# A helical minibinder against a phosphorylmutase, substitution by substitution

The target is carboxyvinyl-carboxyphosphonate phosphorylmutase from Burkholderiales. Its site is a mostly helical surface where a patch of alanines lies among charged and polar side chains.

Target sequence: MDQAVQIKHAQTLRRLHHADDVLLLPNAWDAGSAALFADGGFGAIATTSGGVAWALGYQDGEQVPLQEVLSVVRRITHTVALPVTVDFESGYGTGPEQVAQAVRALIATGAVGVNLEDGMTGHGPQRGVQESAERIHAARQAAEQAGIALVINARIDNWMHPVDSPSAPLADALARAAAYRAAGADCLYPIGLSEKATIATFVREAGIPVNVMAGAGGMDLAGLRQIGVARVSTATRFATLALGTLRQAAQELLRSGSFDALAGDFSYRDAQQLFKAG

Starting minibinder, 93 residues: MEEIKELFRQMLDLISKARRLIEETKDDDKKKKFEKIKEKLQKLIKRYAFFMKKVEKDARRGDDKNDKKYKKEFEKFREEYGDLSKELKAAQS

The predicted pose of the binder on its target:
């Protein structure tokens, strides 16, 4: 990707976080899903680490070798003329220096955004605020050195594992928010936070754009816009919807021998149009 | 407010340096000193994150009642950072 184009994409993605309307951000897992979302009229594309992993035959949780993840991202950035942000899990690095190296490689794919989570891979304990802030700071420095205004979305895992949650999860999450903002985060993502009043409080006190998952607090897009959410993403939901639909059709074929389950309204011609040059 | 964020970034740079020194040193006595300084920095960074949360909350509300208190607290944090920075430098000798 031309660096001038990548700089423009980074600027566009950053502006979308501050627009009057909510950034609705679908999570792709390959060039095909990204092309579908671009054709559908979305203004930016995210990835889902789960969808990428499953498409490559791995479990989620940084099990995919980094170079295979980067190859998928490069295919997506080559296929769509939109800003791409990547679900980079905890950053593919044992420490801040390794995270910086991984982020430099990610920027080289043409990506202009990254999710970095303070949870460990799998169900391991959440990193301390200082360790997570170090990793975010290293990512910010790597982006500055590359000359790309990378949008860093810091995922806060305080509500992901109730057994491991802090005793005062909102107070802790707001301290993390202040730290991650100071370290260089552009957006905060309190994944798993489901209580409507608590979401509203987090949004008011975050000081920068807030990302929530679609359906957070039982709210639709209009409700999330009303309380000031800046970004709504879909996590693995499109990927699992596709896999669930495929499974249902395959099971019906095996059970009945009928080809009715193969009938759908997305044709070979529709797919060919998605990848039509120019 | 930029001064407050900059000190936090300086603390992050210092703890990163301490971690590299722990990984690189072969002297067990120096390694123990670096680890103790790293632990002090971890505690300082956590306390400072809560300080930043307080300052940002009041600033967002337009509440300036605590500005003089926060300036005094900031200078104490700056002094603690400076002391740990000197301690890490001395431990490298």
């Amino acid at each position: 990707m031309d660096q001038a184009v990548q700089i423009k994409h980074a600027q566009t993605l950053r502006r979308l976080h501050h627009a009057d309307d909510v950034l609705l951000l679908p999570n792709a897992w390959d060039a095909g899903s990204a092309a579908l979302f671009a054709d559908g009229g979305f203004g930016a594309i995210a990835t889902t680490s789960g969808g990428v992993a499953w498409a490559l035959g791995y479990q989620d949780g940084e099990q995919v070798p980094l170079q295979e993840v980067l190859s998928v991202v490069r295919r997506i950035t080559h296929t769509v003329a939109l800003p791409v942000t990547v679900d980079f899990e905890s950053g593919y690095g044992t420490g801040p220096e390794q995270v910086a190296q991984a982020v430099r490689a990610l920027i080289a794919t043409g990506a202009v955004g990254v999710n970095l989570e303070d949870g460990m891979t799998g169900h391991g304990p959440q990193r301390g605020v200082q360790e997570s802030a170090e990793r975010i700071h290293a990512a910010r420095q790597a982006a500055e050195q590359a000359g790309i205004a990378l949008v860093i979305n810091a995922r806060i895992d305080n509500w992901m594992h109730p057994v491991d949650s802090p005793s005062a999860p909102l107070a802790d999450a707001l301290a993390r928010a202040a730290a991650y903002r100071a370290a260089g985060a552009d957006c905060l993502y309190p994944i798993g936070l489901s209580e409507k009043a608590t979401i509203a409080t987090f949004v008011r006190e975050a000081g920068i754009p807030v990302n929530v998952m679609a359906g957070a607090g039982g709210m639709d897009l209009a409700g999330l816009r009303q309380i000031g959410v800046a970004r709504v993403s879909t996590a693995t939901r499109f990927a699992t919807l596709a896999l669930g639909t495929l499974r249902q059709a395959a099971q019906e074929l095996l059970r009945s021998g009928s080809f009715d389950a193969l009938a759908g309204d997305f044709s070979y011609r529709d797919a060919q149009q998605l990848f039509k040059a120019g | 407010m930029e001064e407050i964020k900059e000190l936090f970034r300086q603390m992050l740079d210092l703890i990163s340096k301490a971690r590299r020194l722990i990984e690189e040193t072969k002297d067990d006595d120096k390694k123990k000193k670096f680890e103790k300084i790293k632990e002090k920095l971890q505690k300082l960074i956590k306390r400072y994150a809560f300080f930043m949360k307080k300052v940002e909350k009041d600033a967002r509300r337009g509440d300036d009642k605590n500005d003089k208190k926060y300036k005094k607290e900031f200078e104490k944090f700056r002094e603690e950072y400076g002391d740990l920075s000197k301690e890490l430098k001395a431990a490298q000798s």

Every structure and binding outcome here is a computed prediction, untested by experiment.

The binder's first helix lays Phe8 and Leu12 around target Ala133, while its second sets Met52 against target Ala178, Ala179 and Ala182. All substitutions are in the binder, and each mutant is built from, and compared with, the best design so far.

## Glutamine in place of Met52 and of Glu56

If both glutamines are introduced, predicted binding suffers greatly. Met52 covered the alanine patch and Glu56 touched target Arg181, but the mutant has no reliable placement. A polar amide may suit those methyl groups poorly, though neither substitution is tested alone.

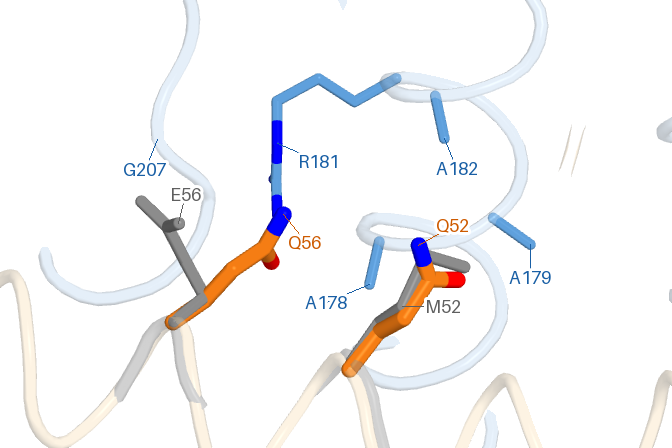
Gln52 and Gln56 are overlaid on the earlier pose near target Ala179 and Arg181, with old side chains gray, new ones orange and target residues blue. These views use one predicted model apiece and draw its polar contacts as dashes; some don't hold up in repeat predictions, and the text doesn't count them.

## Tryptophan in place of Arg9, arginine in place of Glu56

The effect on predicted binding is strongly detrimental. Arg9 lay against target His137 and hydrogen-bonded to the backbone of Ala182; now no convincing complex forms. Tryptophan may forfeit that bond, or Arg56 may repel target Arg181.

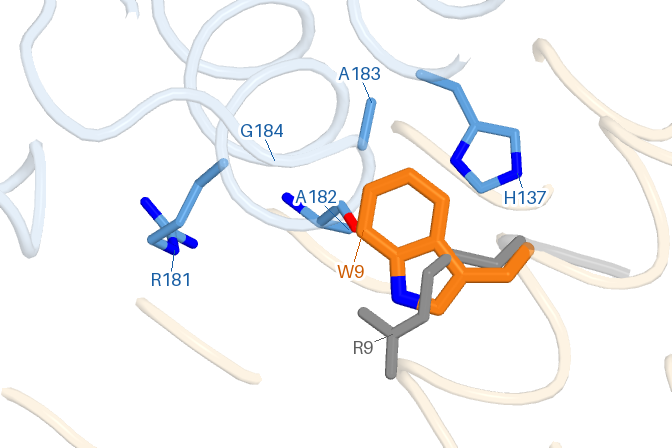
Trp9 is overlaid on the earlier pose near target His137 and Ala182.

## Leucine in place of Glu56

For this binder, leucine is predicted to help binding. In the second helix, Glu56 touched target Arg181, whereas Leu56 rests on Gly207 in a target loop. Binder Arg60 also reaches Gly207, leaving Glu205, and binder Arg20 loses its packing against Glu97. Glycine leaves its backbone accessible, so a nonpolar side chain may settle closely there. Leu56 is carried forward.

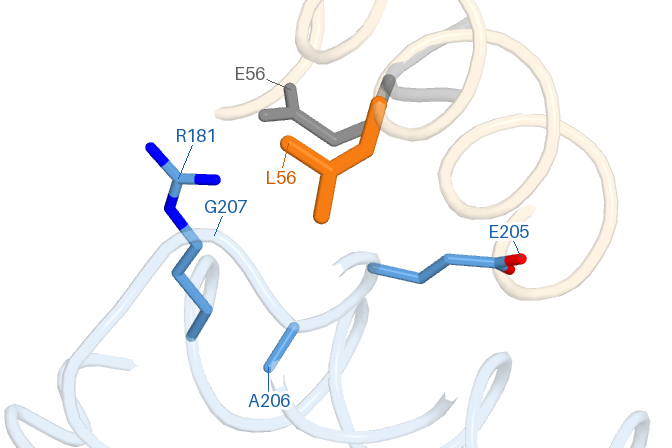
Leucine replaces Glu56 near target Arg181 and Gly207.

## Phenylalanine in place of Ile15, tyrosine in place of Phe50

If this pair is introduced, predicted binding improves. Phe15 keeps isoleucine's contacts with target Gln130 and Glu134. Tyr50 stays on target Ala171 and Ala175 but loses Asp172, while binder Leu56 gains Arg181. These modest shifts do not reveal which substitution matters, and both are kept.

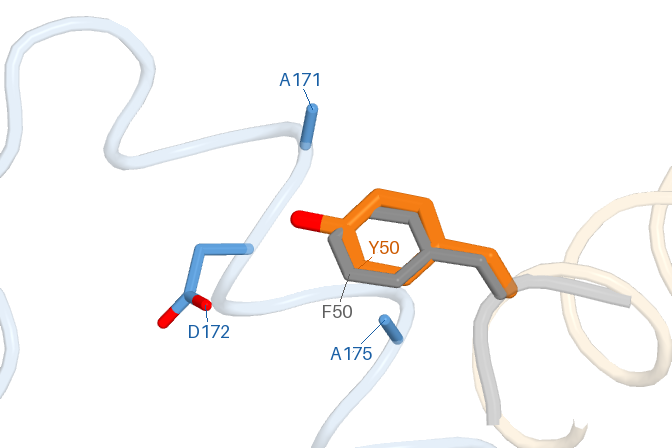
Tyrosine replaces Phe50 near target Ala171, Asp172 and Ala175.

## Arginine in place of Glu23, leucine in place of Tyr81

The computed effect on binding is very unfavorable. Neither Glu23, in the first helix, nor Tyr81, in the third, steadily touched the target, yet the mutant cannot be placed with confidence. The contacts do not explain this.

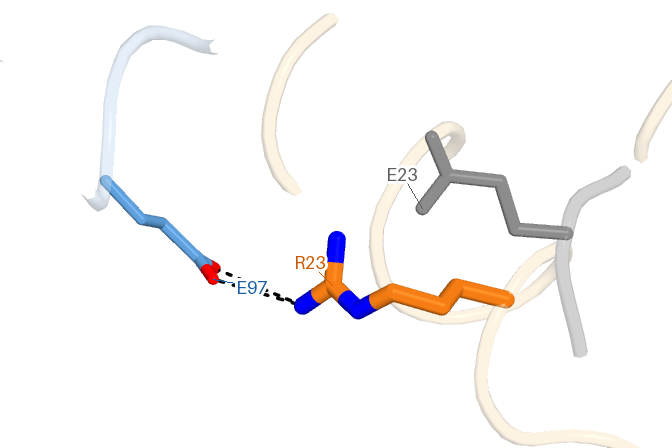
Arginine replaces Glu23, shown with target Glu97.

## Glutamate in place of Leu56

Restoring glutamate is predicted to hinder binding severely. Leucine's packing against target Arg181 and Gly207 gives way to a salt bridge with Arg181. Binder Arg60 regains a hydrogen bond to the backbone of target Glu205, but also approaches the like-charged Arg181. Charged groups must shed water to pair, and this bridge probably does not repay that cost and the lost packing.

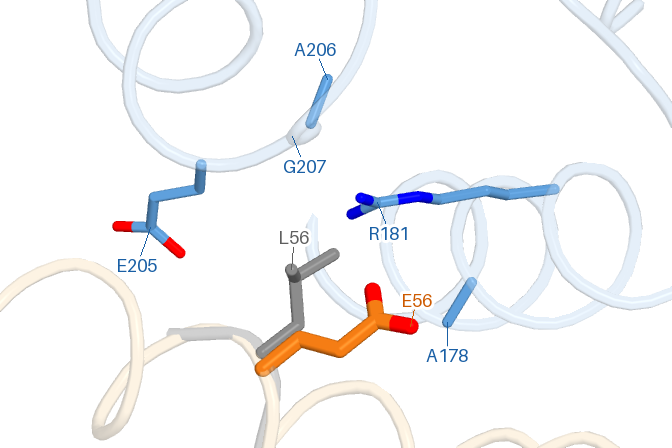
Glutamate replaces Leu56 near target Arg181, Glu205 and Gly207.

## Histidine in place of Leu12 and of Tyr50

With both histidines, the predicted verdict is a large impairment. Leu12 nestled among target Ala133, Glu134 and His137, and Tyr50 covered Ala171 and Ala175; no dependable pose remains. Polar rings may match these alanine surfaces poorly, but either substitution could be responsible.

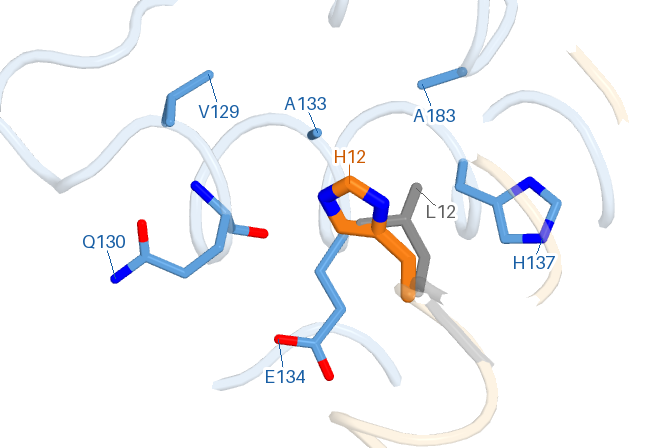
His12 is overlaid on the earlier pose near target Ala133, Glu134 and His137.

## Aspartate in place of Ser16, proline in place of Leu56

The effect on modelled binding is severely detrimental. Ser16 hydrogen-bonded to target Glu134, and Leu56 met Arg181 and Gly207; the mutant's placement is uncertain. Aspartate could repel Glu134, while proline, lacking a backbone amide hydrogen, could disrupt the second helix.

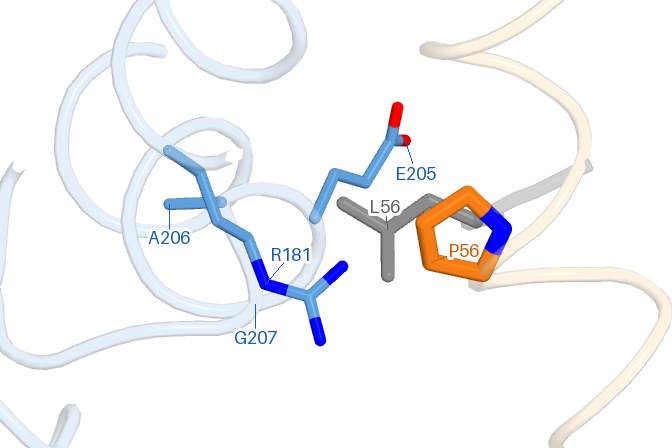
Pro56 is overlaid on the earlier pose near target Arg181 and Gly207.

## Histidine in place of Gln42

Here histidine is expected to hinder binding greatly. Gln42, in the second helix, leaned on target Gln130, and the mutant finds no credible fit. A rigid ring may be harder to accommodate than a flexible amide, although that contact hardly explains so large a loss.

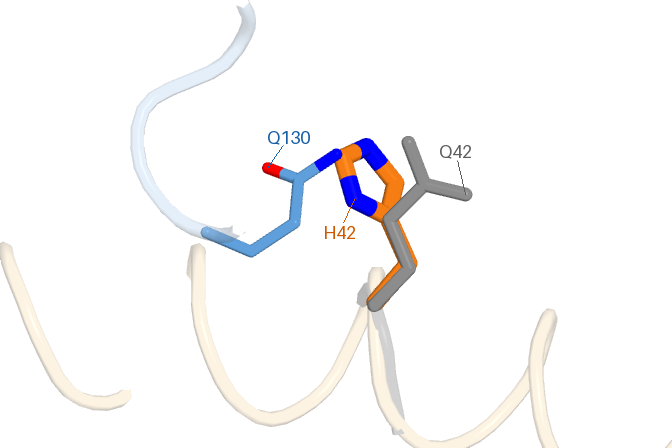
His42 is overlaid on the earlier pose near target Gln130.

## Arginine in place of Glu23

If this arginine is introduced alone, predicted binding falls sharply. Glu23 had no persistent target contact, yet again no reliable complex emerges, so the Tyr81 substitution is not needed for such a loss. The charge reversal may disturb the binder itself, where Arg19 and Arg20 lie about a helical turn away.

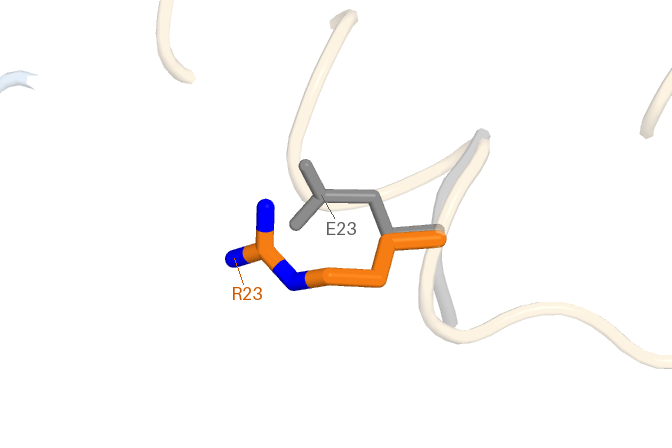
Arginine replaces Glu23, with no target residue close enough to draw.

## Serine in place of Ala49

Serine's predicted effect on binding is strongly unfavorable. Ala49, in the second helix, sat against target Ala175, whereas Ser49 makes no lasting contact. Binder Phe15, Ser16 and Arg19 also lose contacts, while Asp13 gains a hydrogen bond to target Gln141 and Arg61 a salt bridge to Glu205. A snug meeting of methyl groups may leave no place for a hydroxyl.

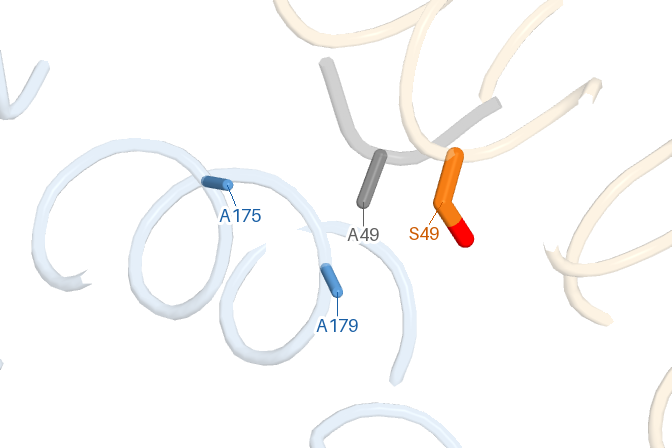
Serine replaces Ala49 near target Ala175 and Ala179.

## Serine in place of Arg19

For this binder, the substitution greatly hinders predicted binding. From the first helix, Arg19 lay against target Pro96 and formed salt bridges with Glu97 and Glu134. Serine has neither the reach nor the charge, which probably explains why the mutant lacks a well-defined pose.

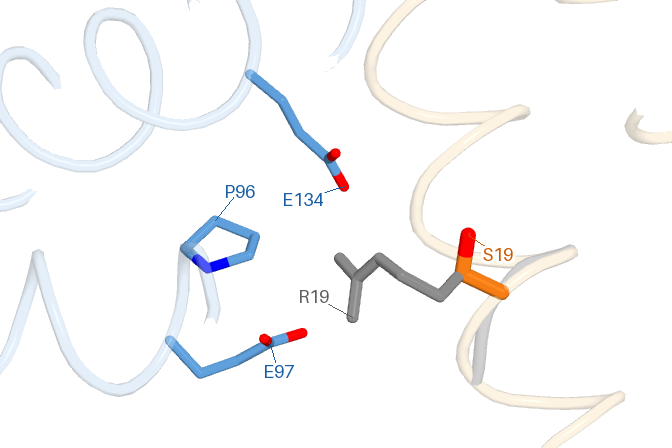
Ser19 is overlaid on the earlier pose near target Pro96, Glu97 and Glu134.

## Methionine in place of Leu12

If methionine is introduced, modelled binding is far worse. Met12 retains target Ala133 and His137 but trades Glu134 for Ala183, and binder Leu56 loses Arg181. Leucine's branched shape may matter as well as its hydrophobicity, though these shifts explain the drop only partly.

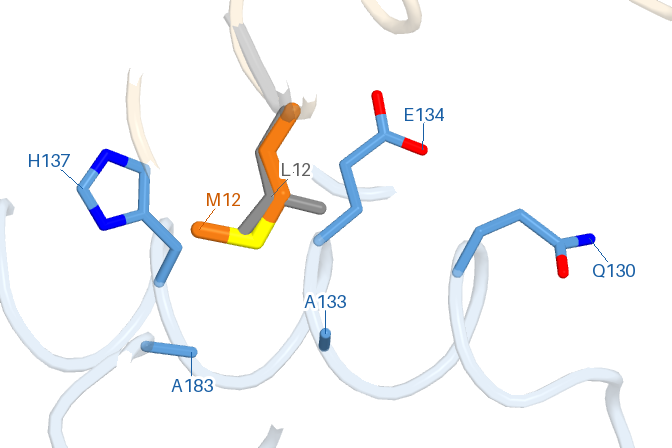
Methionine replaces Leu12 near target Ala133, His137 and Ala183.

## Tyrosine in place of Phe8, threonine in place of Ser16

The pair's effect on predicted binding is highly detrimental. Phe8 covered target Ala133, Ala179 and Ala182, and Ser16 bonded to Glu134; the mutant has no trustworthy placement. Tyrosine may bury an unpartnered hydroxyl, or threonine's branch may strain the helix.

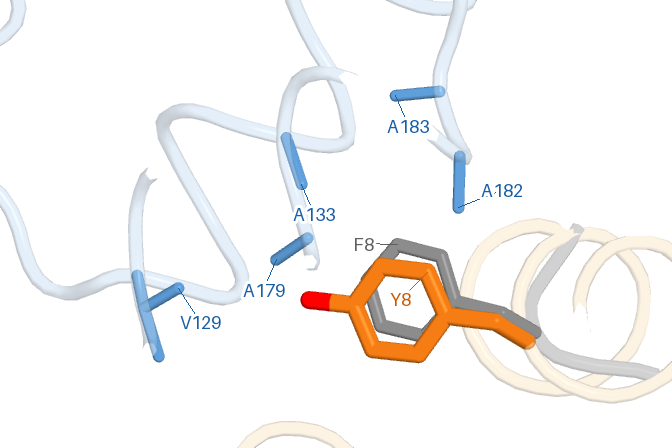
Tyr8 is overlaid on the earlier pose near target Ala133, Ala179 and Ala182.

## Alanine in place of Phe15

Here alanine is predicted to help binding. Phe15 touched target Gln130 and Glu134, whereas Ala15 keeps only Gln130, and binder Leu12 now reaches target Ala183. A small, helix-favoring residue may let the first helix seat better. The earlier paired gain may therefore owe more to Tyr50, though that is untested. Ala15 is kept.

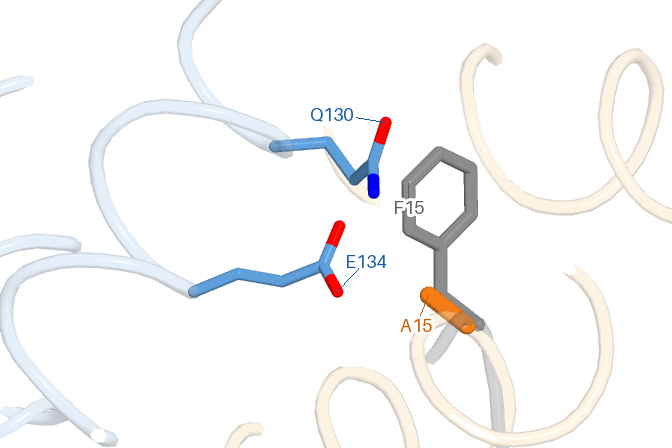
Alanine replaces Phe15 near target Gln130 and Glu134.

## Alanine in place of Asp13, glutamate in place of Arg19

With these substitutions, predicted binding is greatly impaired. Asp13 hydrogen-bonded to target His137, and Arg19 engaged Pro96 and Glu134; neither replacement holds a steady contact. Binder Ser16 and Lys46 also lose target Glu134 and Val129, respectively. Glutamate is plausibly repelled by this acidic region, but the lost Asp13 bond may contribute.

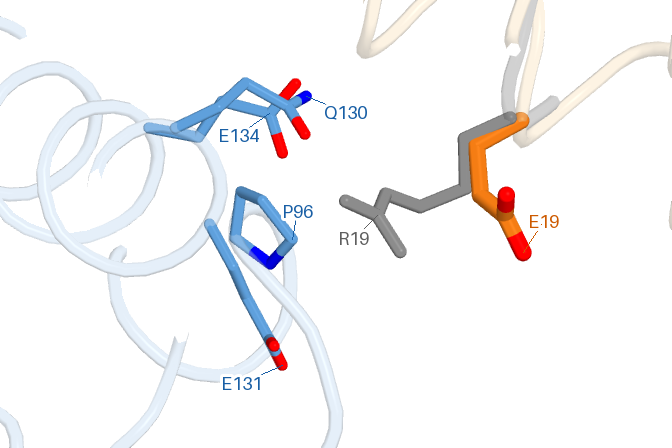
Glutamate replaces Arg19 near target Pro96, Glu131 and Glu134.

## The resulting design and what the target wants

The best design overall has alanine in place of Ile15, tyrosine in place of Phe50 and leucine in place of Glu56. Its predicted binding is far better than the starting design's, and its interface is modelled with confidence.

Final sequence: MEEIKELFRQMLDLASKARRLIEETKDDDKKKKFEKIKEKLQKLIKRYAYFMKKVLKDARRGDDKNDKKYKKEFEKFREEYGDLSKELKAAQS

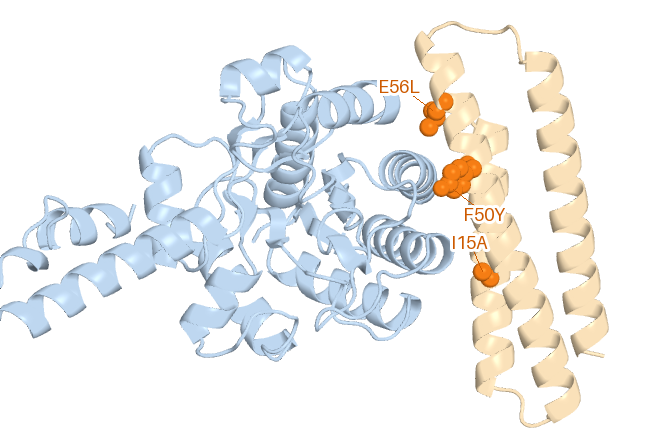
The whole final complex shows the target in pale blue and the binder in pale orange, with Ala15, Tyr50 and Leu56 as orange spheres.

The predictions favor closely fitted nonpolar side chains over the target's alanines: binder Phe8, Leu12, Ala49 and Met52, with aromatic Tyr50 alongside. They prefer alanine to phenylalanine at position 15, and leucine to glutamate at 56, although Leu56 has no steady contact in the final model.

Around this core, they favor a long, positive side chain at binder position 19, facing target Glu134. Binder Asp13 and Ser16 supply hydrogen bonds to target His137 and Glu134, while Arg20 and Lys57 pair with target Glu97 and Glu205.

They argue against adding polarity to the core, and specifically against methionine at 12, serine at 19 or 49, arginine at 23 and histidine at 42. Proline within a helix and acidic groups facing target Glu134 also look unfavorable, though that evidence comes only from paired substitutions.